# Reshaping a minibinder against ribosomal silencing factor RsfS

The target, RsfS from Gemmatimonadota: MTEGGERSTQVVSGDELRLGDPGMPPELSLLVDAGLERHAREPVILDLRGLSDATDFFFIVSGDSDVHTRSIAENLVRRLDEHGFEPVGIEGRSSGRWILLDYVDVVVHVFLPRVREFYRLEQLWGDAPRTTVEA

The starting design, a 76-residue minibinder: MDRIINKVKKFKELIKDAKKLKRRAKSEEEKEYPKDLKKKIKDAYYMLVREMRSLDEDKRDEIIKIILEAFEKLEE

In silico complex, binder last:
């Protein structure tokens, strides 16, 4: 059964993921919570294990403006820091069009919506299992 | 020129390797076996577009067109 935003991805091959499943990094639940605290749009988690050597998971959200994307990213960093997670890299913070937070096993992407569509990361890995975000 | 040119060159080499394997394939089984190469191509795309964020819009769009055309030919 598929819920939330599912109409936009009908016949997409990706399997559903649950945040509590074994092997899920603990920072993913924190990222979801922290993103929602700042009203991040359309959160998606892609499981890239076996599909990419770059990382194990993507966490992808949108912000409505460059100010909003920076506010989201700042809260993600703050909340993860409170739990002992520090990024090894932050890219794109000044422009706010595509902010990348590298947590090694998880890479966070905070996009403006048109930039998210343009680079097509979700389509590139359309066969990856993806999560349904729960409140 | 810089790291971006090197990444475009690497991407083109991966596509060339994939095309060679596709041309030599005698069966559909052989066409299905370059999974590691497909993974490398997707990763190369990802790393390239991350680097391209610093380019002006016209140059970025031109390189993206080259990348997308290469993907289309690989899918043929």
């Amino acid at each position: 059964m598929t819920e939330g935003g599912e109409r936009s991805t009908q016949v997409v091959s990706g399997d559903e993921l649950r945040l509590g499943d074994p092997g899920m990094p603990p920072e993913l639940s924190l990222l979801v919570d922290a993103g929602l605290e700042r009203h991040a749009r359309e959160p998606v988690i892609l499981d890239l294990r076996g599909l990419s050597d770059a990382t194990d998971f993507f966490f992808i959200v949108s912000g409505d403006s460059d100010v909003h994307t920076r506010s989201i990213a700042e809260n993600l960093v703050r909340r993860l820091d409170e739990h002992g997670f520090e990024p090894v890299g932050i890219e794109g913070r000044s422009s706010g069009r595509w902010i990348l937070l590298d947590y090694v096993d998880v890479v966070v992407h905070v996009f403006l919506p048109r930039v998210r569509e343009f680079y097509r990361l979700e389509q590139l890995w359309g066969d990856a299992p993806r999560t349904t975000v729960e409140a | 020129m810089d790291r971006i040119i090197n990444k475009v060159k690497k991407f083109k080499e991966l596509i060339k390797d994939a095309k060679k394997l596709k041309r030599r394939a005698k069966s559909e089984e052989e066409k299905e076996y370059p999974k590691d190469l497909k993974k490398k191509i997707k990763d190369a795309y990802y790393m390239l577009v991350r680097e391209m964020r610093s380019l002006d819009e016209d140059k970025r769009d031109e390189i993206i067109k080259i990348i997308l055309e290469a993907f289309e030919k690989l899918e043929e």

All structures and binding outcomes here were predicted by a model; none was measured in an experiment.

The site on the target combined a loop (L51 to A54), a strand surface bearing E91, W98 and L100, and a largely hydrophobic stretch from F118 to W125. The binder's helix 2 lay across it, while helix 3 reached target F118 and L124. Each trial made several replacements in the working design, the best design up to that point, and was compared with it.

## Helix 2 against the loop and strands

Trial 1 made K39Q/K42E/R50H. The original binder residues formed salt bridges with target D53, D127 and E91, respectively. The variant scored far below the working design, and the model could not place it reliably. Removing positive charges that faced acidic residues, and reversing one, probably explained the loss.

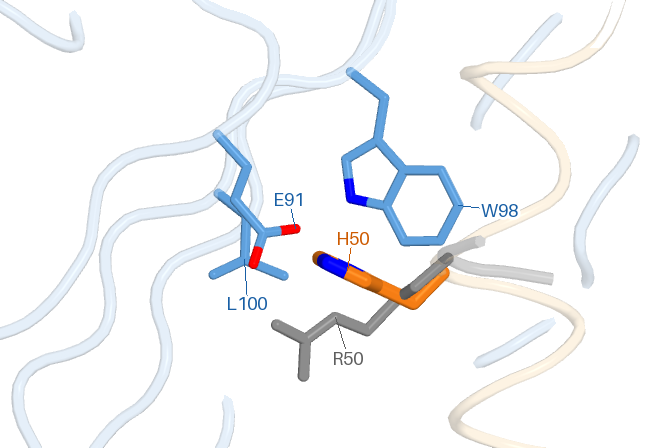
R50H overlaid on the earlier pose near target E91, W98 and L100, with the old side chain gray, the new one orange and target residues blue. Here and below, any dashes link polar atoms that lie close in one sampled model; the text goes by what most predictions agree on, which may be fewer bonds.

Trial 2 made Y46V/D61I. Binder Y46 nestled among target A54, F58, H109, L121 and W125, whereas binder D61, on helix 3, only grazed target F118. The pair was predicted to destabilize the complex greatly, and no dependable pose emerged. Valine was probably too short to fill the ring's space, though D61I may have contributed.

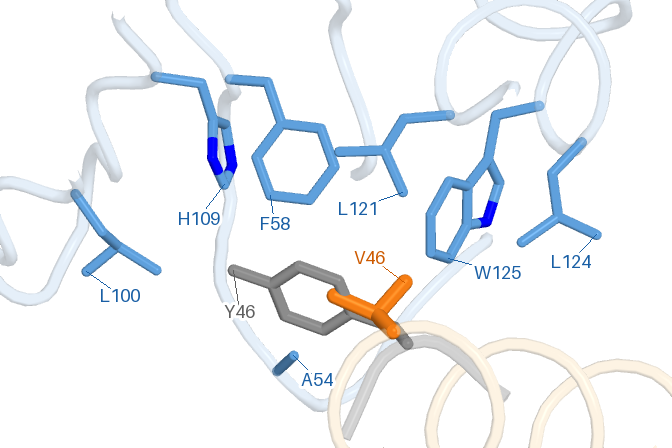
Y46V overlaid on the earlier pose among target A54, F58, H109, L121 and W125.

In trial 3, V49L/R50M changed neighbours that both touched target W98. Binder V49 also met target Y119, and binder R50 paired with target E91. By the model, the variant was less likely to bind, and its placement was uncertain. Methionine could not keep the salt bridge, and leucine may have crowded the aromatic rings.

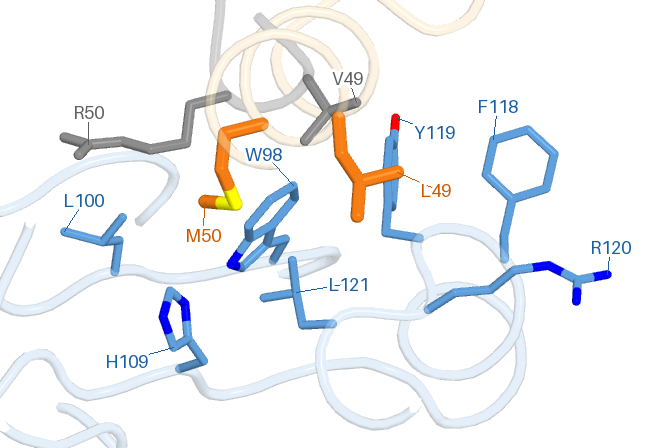
V49L/R50M overlaid on the earlier pose near target W98, L100 and Y119.

Trial 4 made K39E/D43S. Binder K39 paired with target D53, while binder D43 hydrogen-bonded to target S52 and the D53 backbone, despite the nearby like charge. The variant scored far below the working design and had no trustworthy pose. Any relief from removing the aspartate was probably outweighed by turning the attraction at position 39 into repulsion.

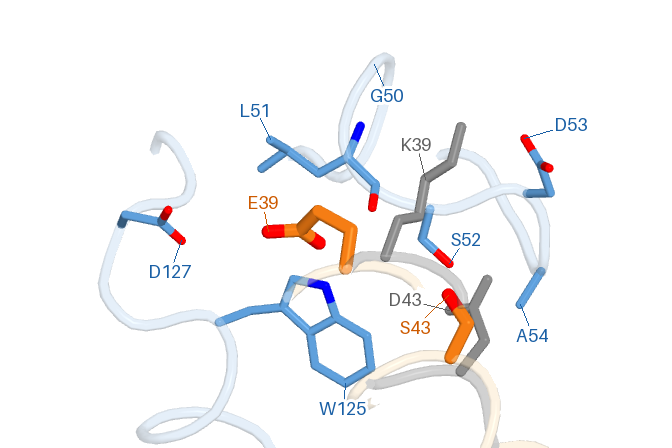
K39E/D43S beside target L51, S52 and D53.

Trial 5, Y46D/R50K, replaced the binder tyrosine lodged against target F58 and W125 and the arginine paired with target E91. It was predicted to destabilize the complex, and the new contacts were uncertain. Burying aspartate in a mostly hydrophobic pocket was probably costly, while lysine kept arginine's charge but lacked its reach and flat end.

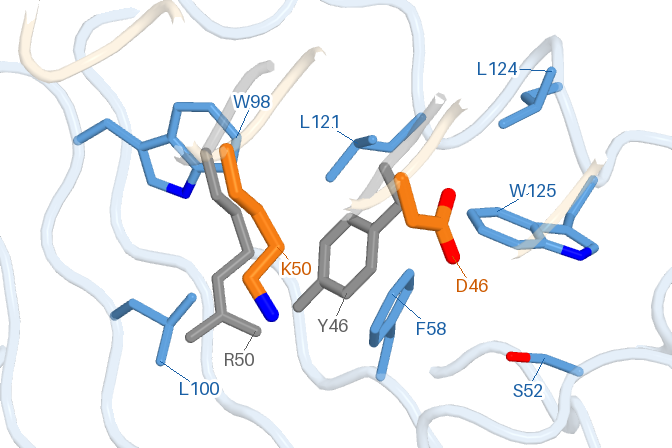
Y46D/R50K overlaid on the earlier pose near target F58, W98, L100 and W125.

Trial 6 made Y46V/R53M, changing the same pocket tyrosine along with binder R53, which paired with target E91 and hydrogen-bonded to the target W98 backbone. The variant scored below the working design. Valine reached only target A54 and W125, and methionine lay against target E91, W98 and L100 without those polar bonds. Binder Y45 lost its hydrogen bond to target Y119, while binder M47 and R50 gained contact with target A54, suggesting that the helix shifted around an underfilled pocket.

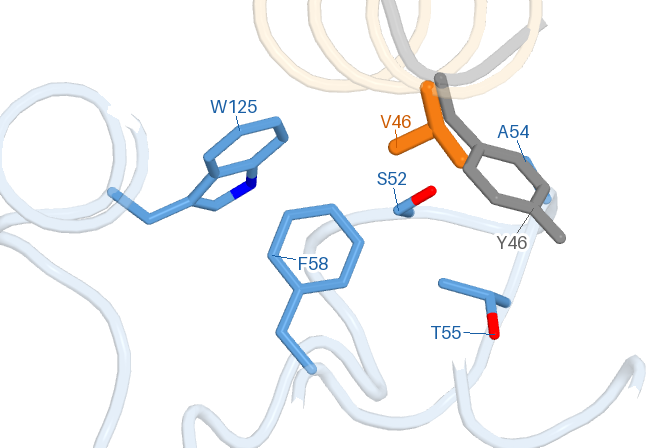
Y46V, with the old binder overlaid on the new pose, near target A54, F58 and W125.

## The flanking helices and the patch around target Y119

Trial 7 made K12F/F71W. Binder K12, on helix 1, had no lasting target contact, and binder F71, on helix 3, rested against target L124. The variant was more likely to bind, by the model, and became the working design. Tryptophan kept the same partner, and phenylalanine stayed off the interface. The larger ring may have covered the leucine better, but an effect of K12F on the fold could not be excluded.

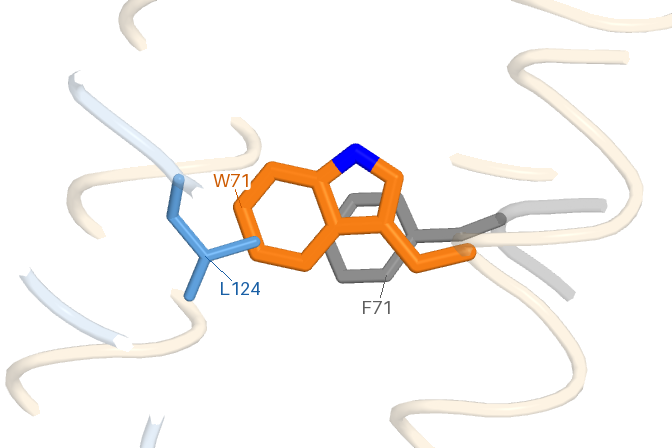
F71W beside target L124.

Trial 8, D2E/A18G, changed helix 1 residues that made no persistent contact with the target. It scored far below the working design, with no reliable placement. Direct contacts did not explain this, but glycine's flexibility may have weakened the helix supporting the binding face.

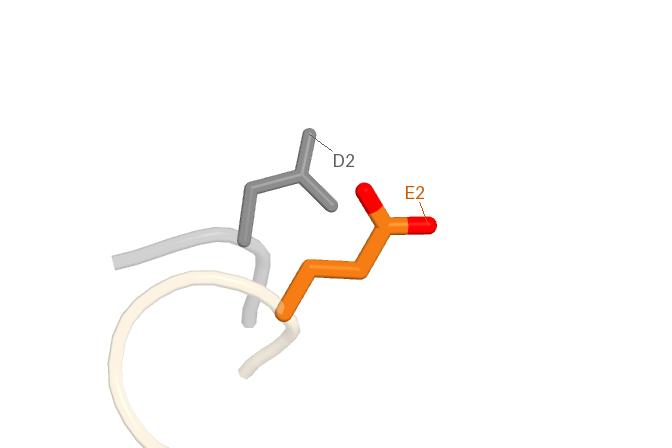
D2E overlaid on the earlier pose, with no target residue close enough to draw.

Trial 9 made V49A/R53E. Binder V49 touched target W98 and Y119, and binder R53 still paired with target E91. The replacements were predicted to stabilize the complex and were carried forward. Alanine kept both aromatic neighbours. Glutamate formed a salt bridge with target R97 and a hydrogen bond with target Y119, as binder E57 and R60 lost those respective bonds. The charge reversal probably worked because a positive partner was within reach, although the smaller alanine may also have helped.

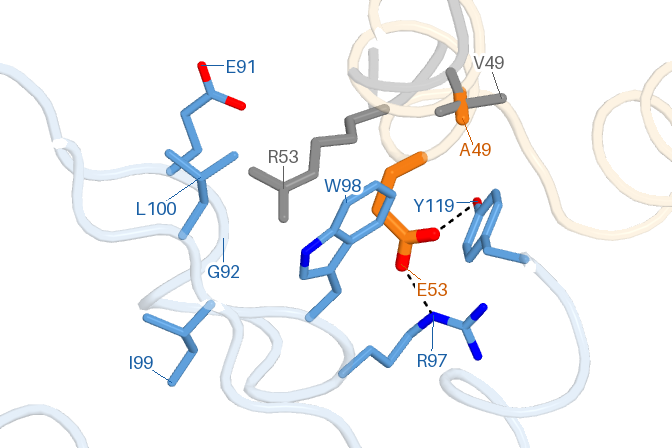
V49A/R53E near target E91, R97, W98 and Y119.

In trial 10, A49Q/D61E/L68F altered the alanine beside target W98 and Y119, plus helix 3 residues touching target F118 and R120. By the model, binding became much less likely. Glutamine added a hydrogen bond to the target Y119 backbone, but binder E72 lost its salt bridge with target R120. Extra bulk at 49 or 68 may have disturbed the fit by more than a new hydrogen bond could repay.

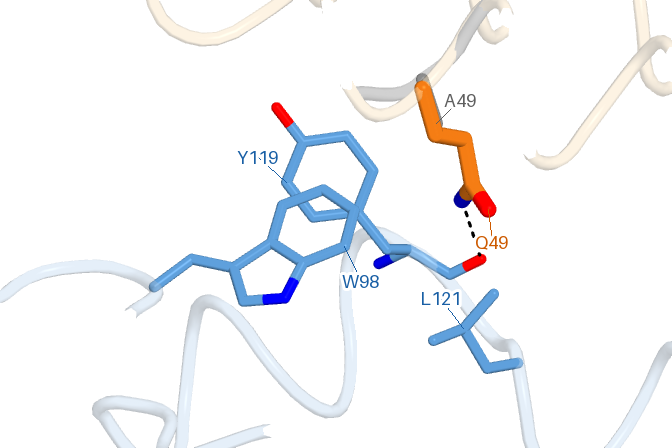
A49Q near target W98, Y119 and L121.

Trial 11 made I5A/M47Y. Binder I5 lay off the interface, and binder M47 just brushed target A54. The variant scored about level with the working design and was not kept. Tyrosine made fuller contact with target A54, which apparently added little or was offset by I5A.

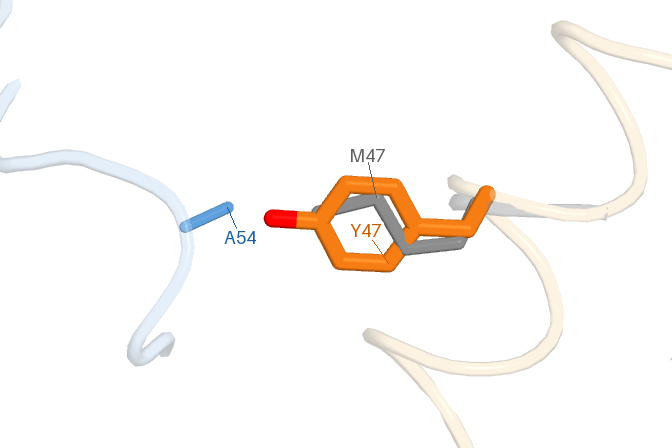
M47Y beside target A54.

Trial 12, E53D/L68V, shortened the glutamate bonded to target R97 and Y119 and the leucine lying against target R120. It was predicted to destabilize the complex severely. Both new residues kept the same partners, so the contacts offered no clear explanation. Shorter side chains may have reached them with poorer geometry, and both aspartate and valine suit helices less well than the residues they replaced.

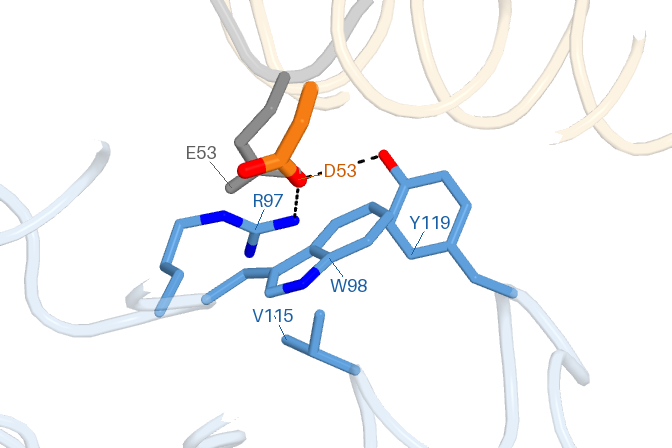
E53D near target R97, W98 and Y119.

Trial 13 made M1F/P34L/M47Y. Binder M1 and P34 had no regular target contact, and binder M47 skimmed target A54. The variant scored above the working design and took its place. Binder Y47 settled against target A54, and binder M52 and R60 reached target Y119 and F118, while some packing against target D53 and W98 disappeared. Since M47Y had brought no gain in trial 11, removing a helix-disrupting proline from helix 2 was a plausible cause, though it was never isolated.

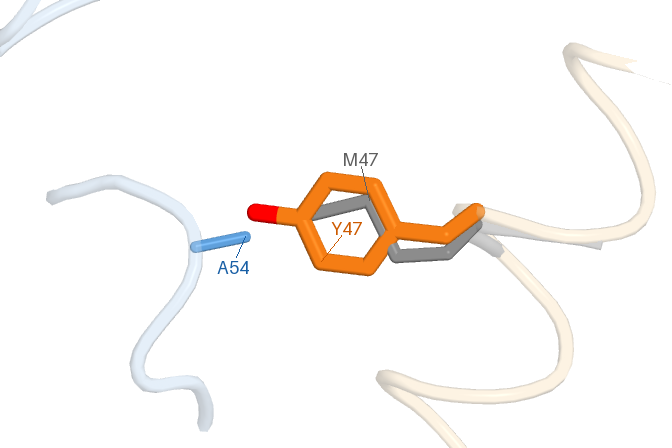
M47Y next to target A54.

## The binding face and the scaffold behind it

Trial 14, I5A/E76Q, changed residues near the binder's two ends, neither in steady contact with the target. Predicted binding was essentially unchanged, and the working design stayed. Both positions remained off the interface, and the contact shifts elsewhere seemed to matter little.

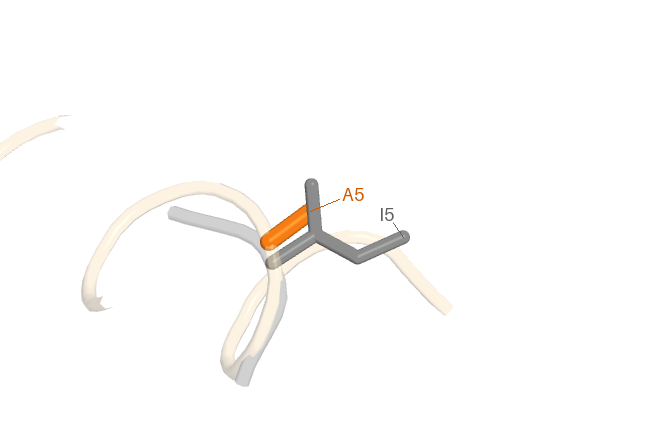
I5A, with no target residue close enough to draw.

Trial 15 made R50G/E53K/I64Y. Binder R50 and E53 formed salt bridges with target E91 and R97, and binder I64 touched target F118 and Y119. The model found the variant far less likely to bind and could not settle on its position. Glycine removed one bridge and lysine would have faced a like charge at the other, probably explaining much of the loss. The tyrosine's share was unknown.

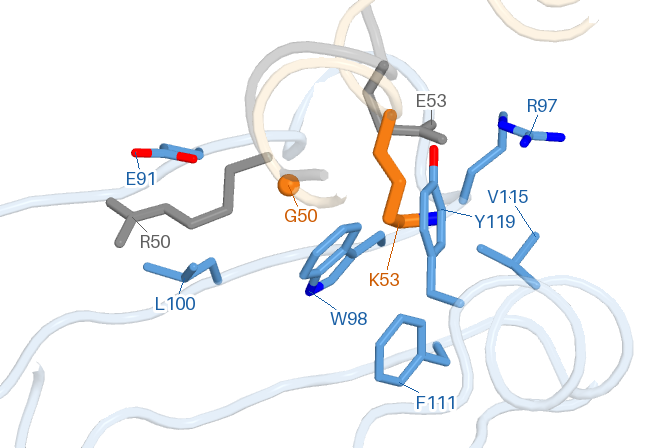
R50G/E53K overlaid on the earlier pose near target E91, R97, W98 and Y119.

Trial 16 made Y45A/Y47N/L68V. Binder Y45 hydrogen-bonded to the target Y119 backbone and touched target L124, while binder Y47 and L68 met target A54 and R120. The variant scored far below the working design, leaving its pose in doubt. Shrinking all three side chains probably removed too much contact surface.

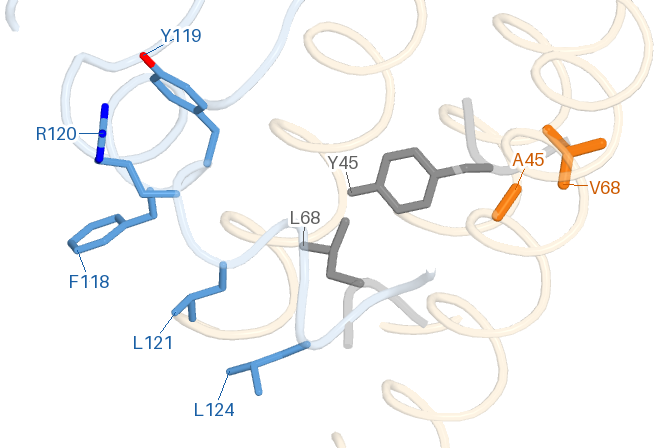
Y45A/L68V near target Y119, R120 and L124.

In trial 17, L14M/K16E replaced helix 1 residues outside the interface. It was predicted neither to stabilize nor to destabilize the complex appreciably, and was set aside. Neither new residue engaged the target, which may be why even a charge reversal was tolerated.

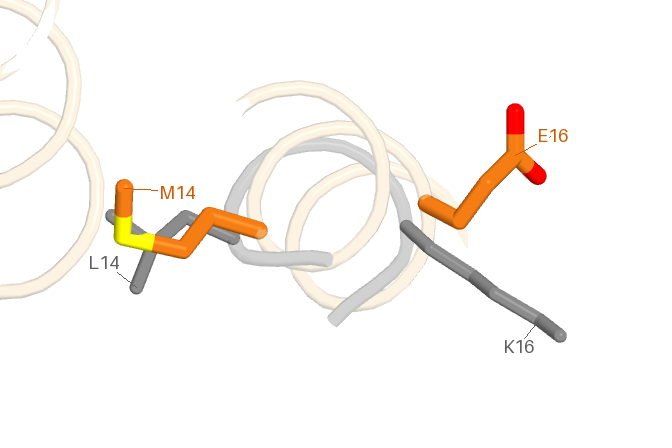
L14M/K16E, with no target residue near enough to show.

Trial 18, A18G/K22L, also changed helix 1 positions with no lasting target contact. It scored below the working design. The new residues stayed off the target, and binder M52 and R60 lost their packing, but that had happened without penalty in trials 14 and 17. As in trial 8, glycine may have loosened the helix.

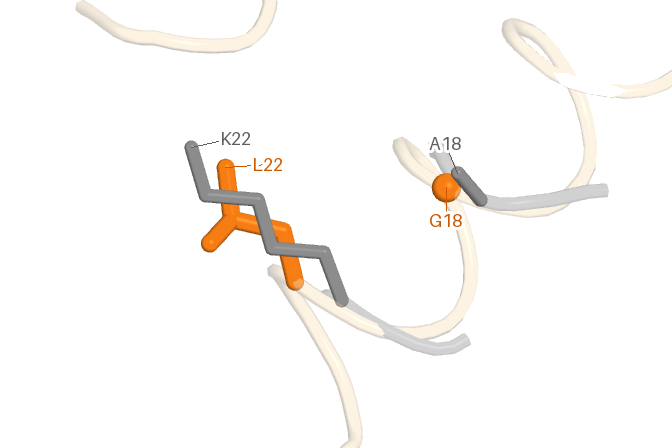
A18G/K22L, with no target residue close enough to draw.

Trial 19 made Y46M/A49V/L68V. Binder Y46 filled the pocket by target F58 and W125, binder A49 touched target W98 and Y119, and binder L68 met target R120. The combination was predicted to destabilize the complex greatly and gave no convincing pose. Valine at 49 had been compatible with the starting interface, so losing the aromatic ring or shortening position 68 seemed the likelier cause.

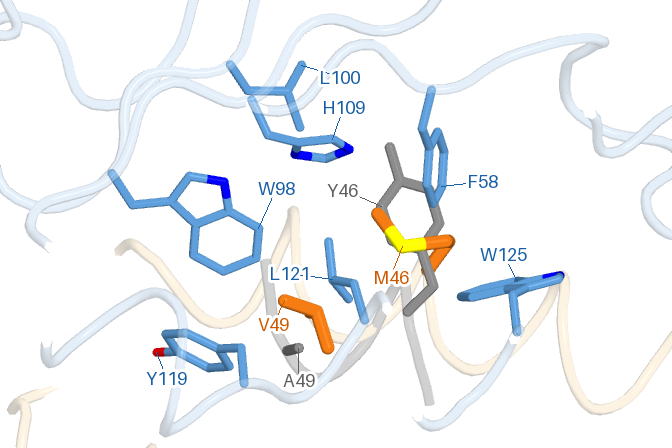
Y46M/A49V overlaid on the earlier pose near target F58, W98, Y119 and W125.

## The interface as a whole

The best design came from trial 13 and carried M1F/K12F/P34L/M47Y/V49A/R53E/F71W. It scored far above the start, and its interface was modelled with confidence.

Its sequence: FDRIINKVKKFFELIKDAKKLKRRAKSEEEKEYLKDLKKKIKDAYYYLAREMESLDEDKRDEIIKIILEAWEKLEE

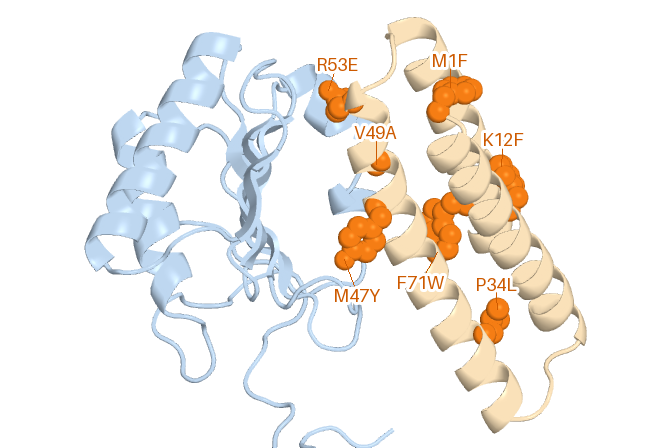
The whole final complex, with the target pale blue, the binder pale orange and side chains that differ from the start as orange spheres.

Because replacements always came in groups, the preferences at single positions remained inferences. At the centre, the predictions favored tyrosine at binder position 46, in the pocket lined by target F58, H109, L121 and W125. Every variant with valine, aspartate or methionine there scored lower. Position 49 suited a small nonpolar residue against target W98 and Y119.

Around that centre, they favored matched charges: binder K39, K42 and R50 opposite target D53, D127 and E91, and binder E53 and E72 opposite target R97 and R120. Binder Y45 and a large aromatic residue at 71 covered target L124, while binder I64 and L68 lay along target F118 to R120.

Behind the interface, the predictions favored intact helices, with alanine at 18 and possibly leucine in place of proline at 34. They argued against putting glycine in a helix, shortening the side chains at 45, 46, 53 or 68, adding bulk at 49, and removing or reversing a paired charge unless a new partner lay within reach.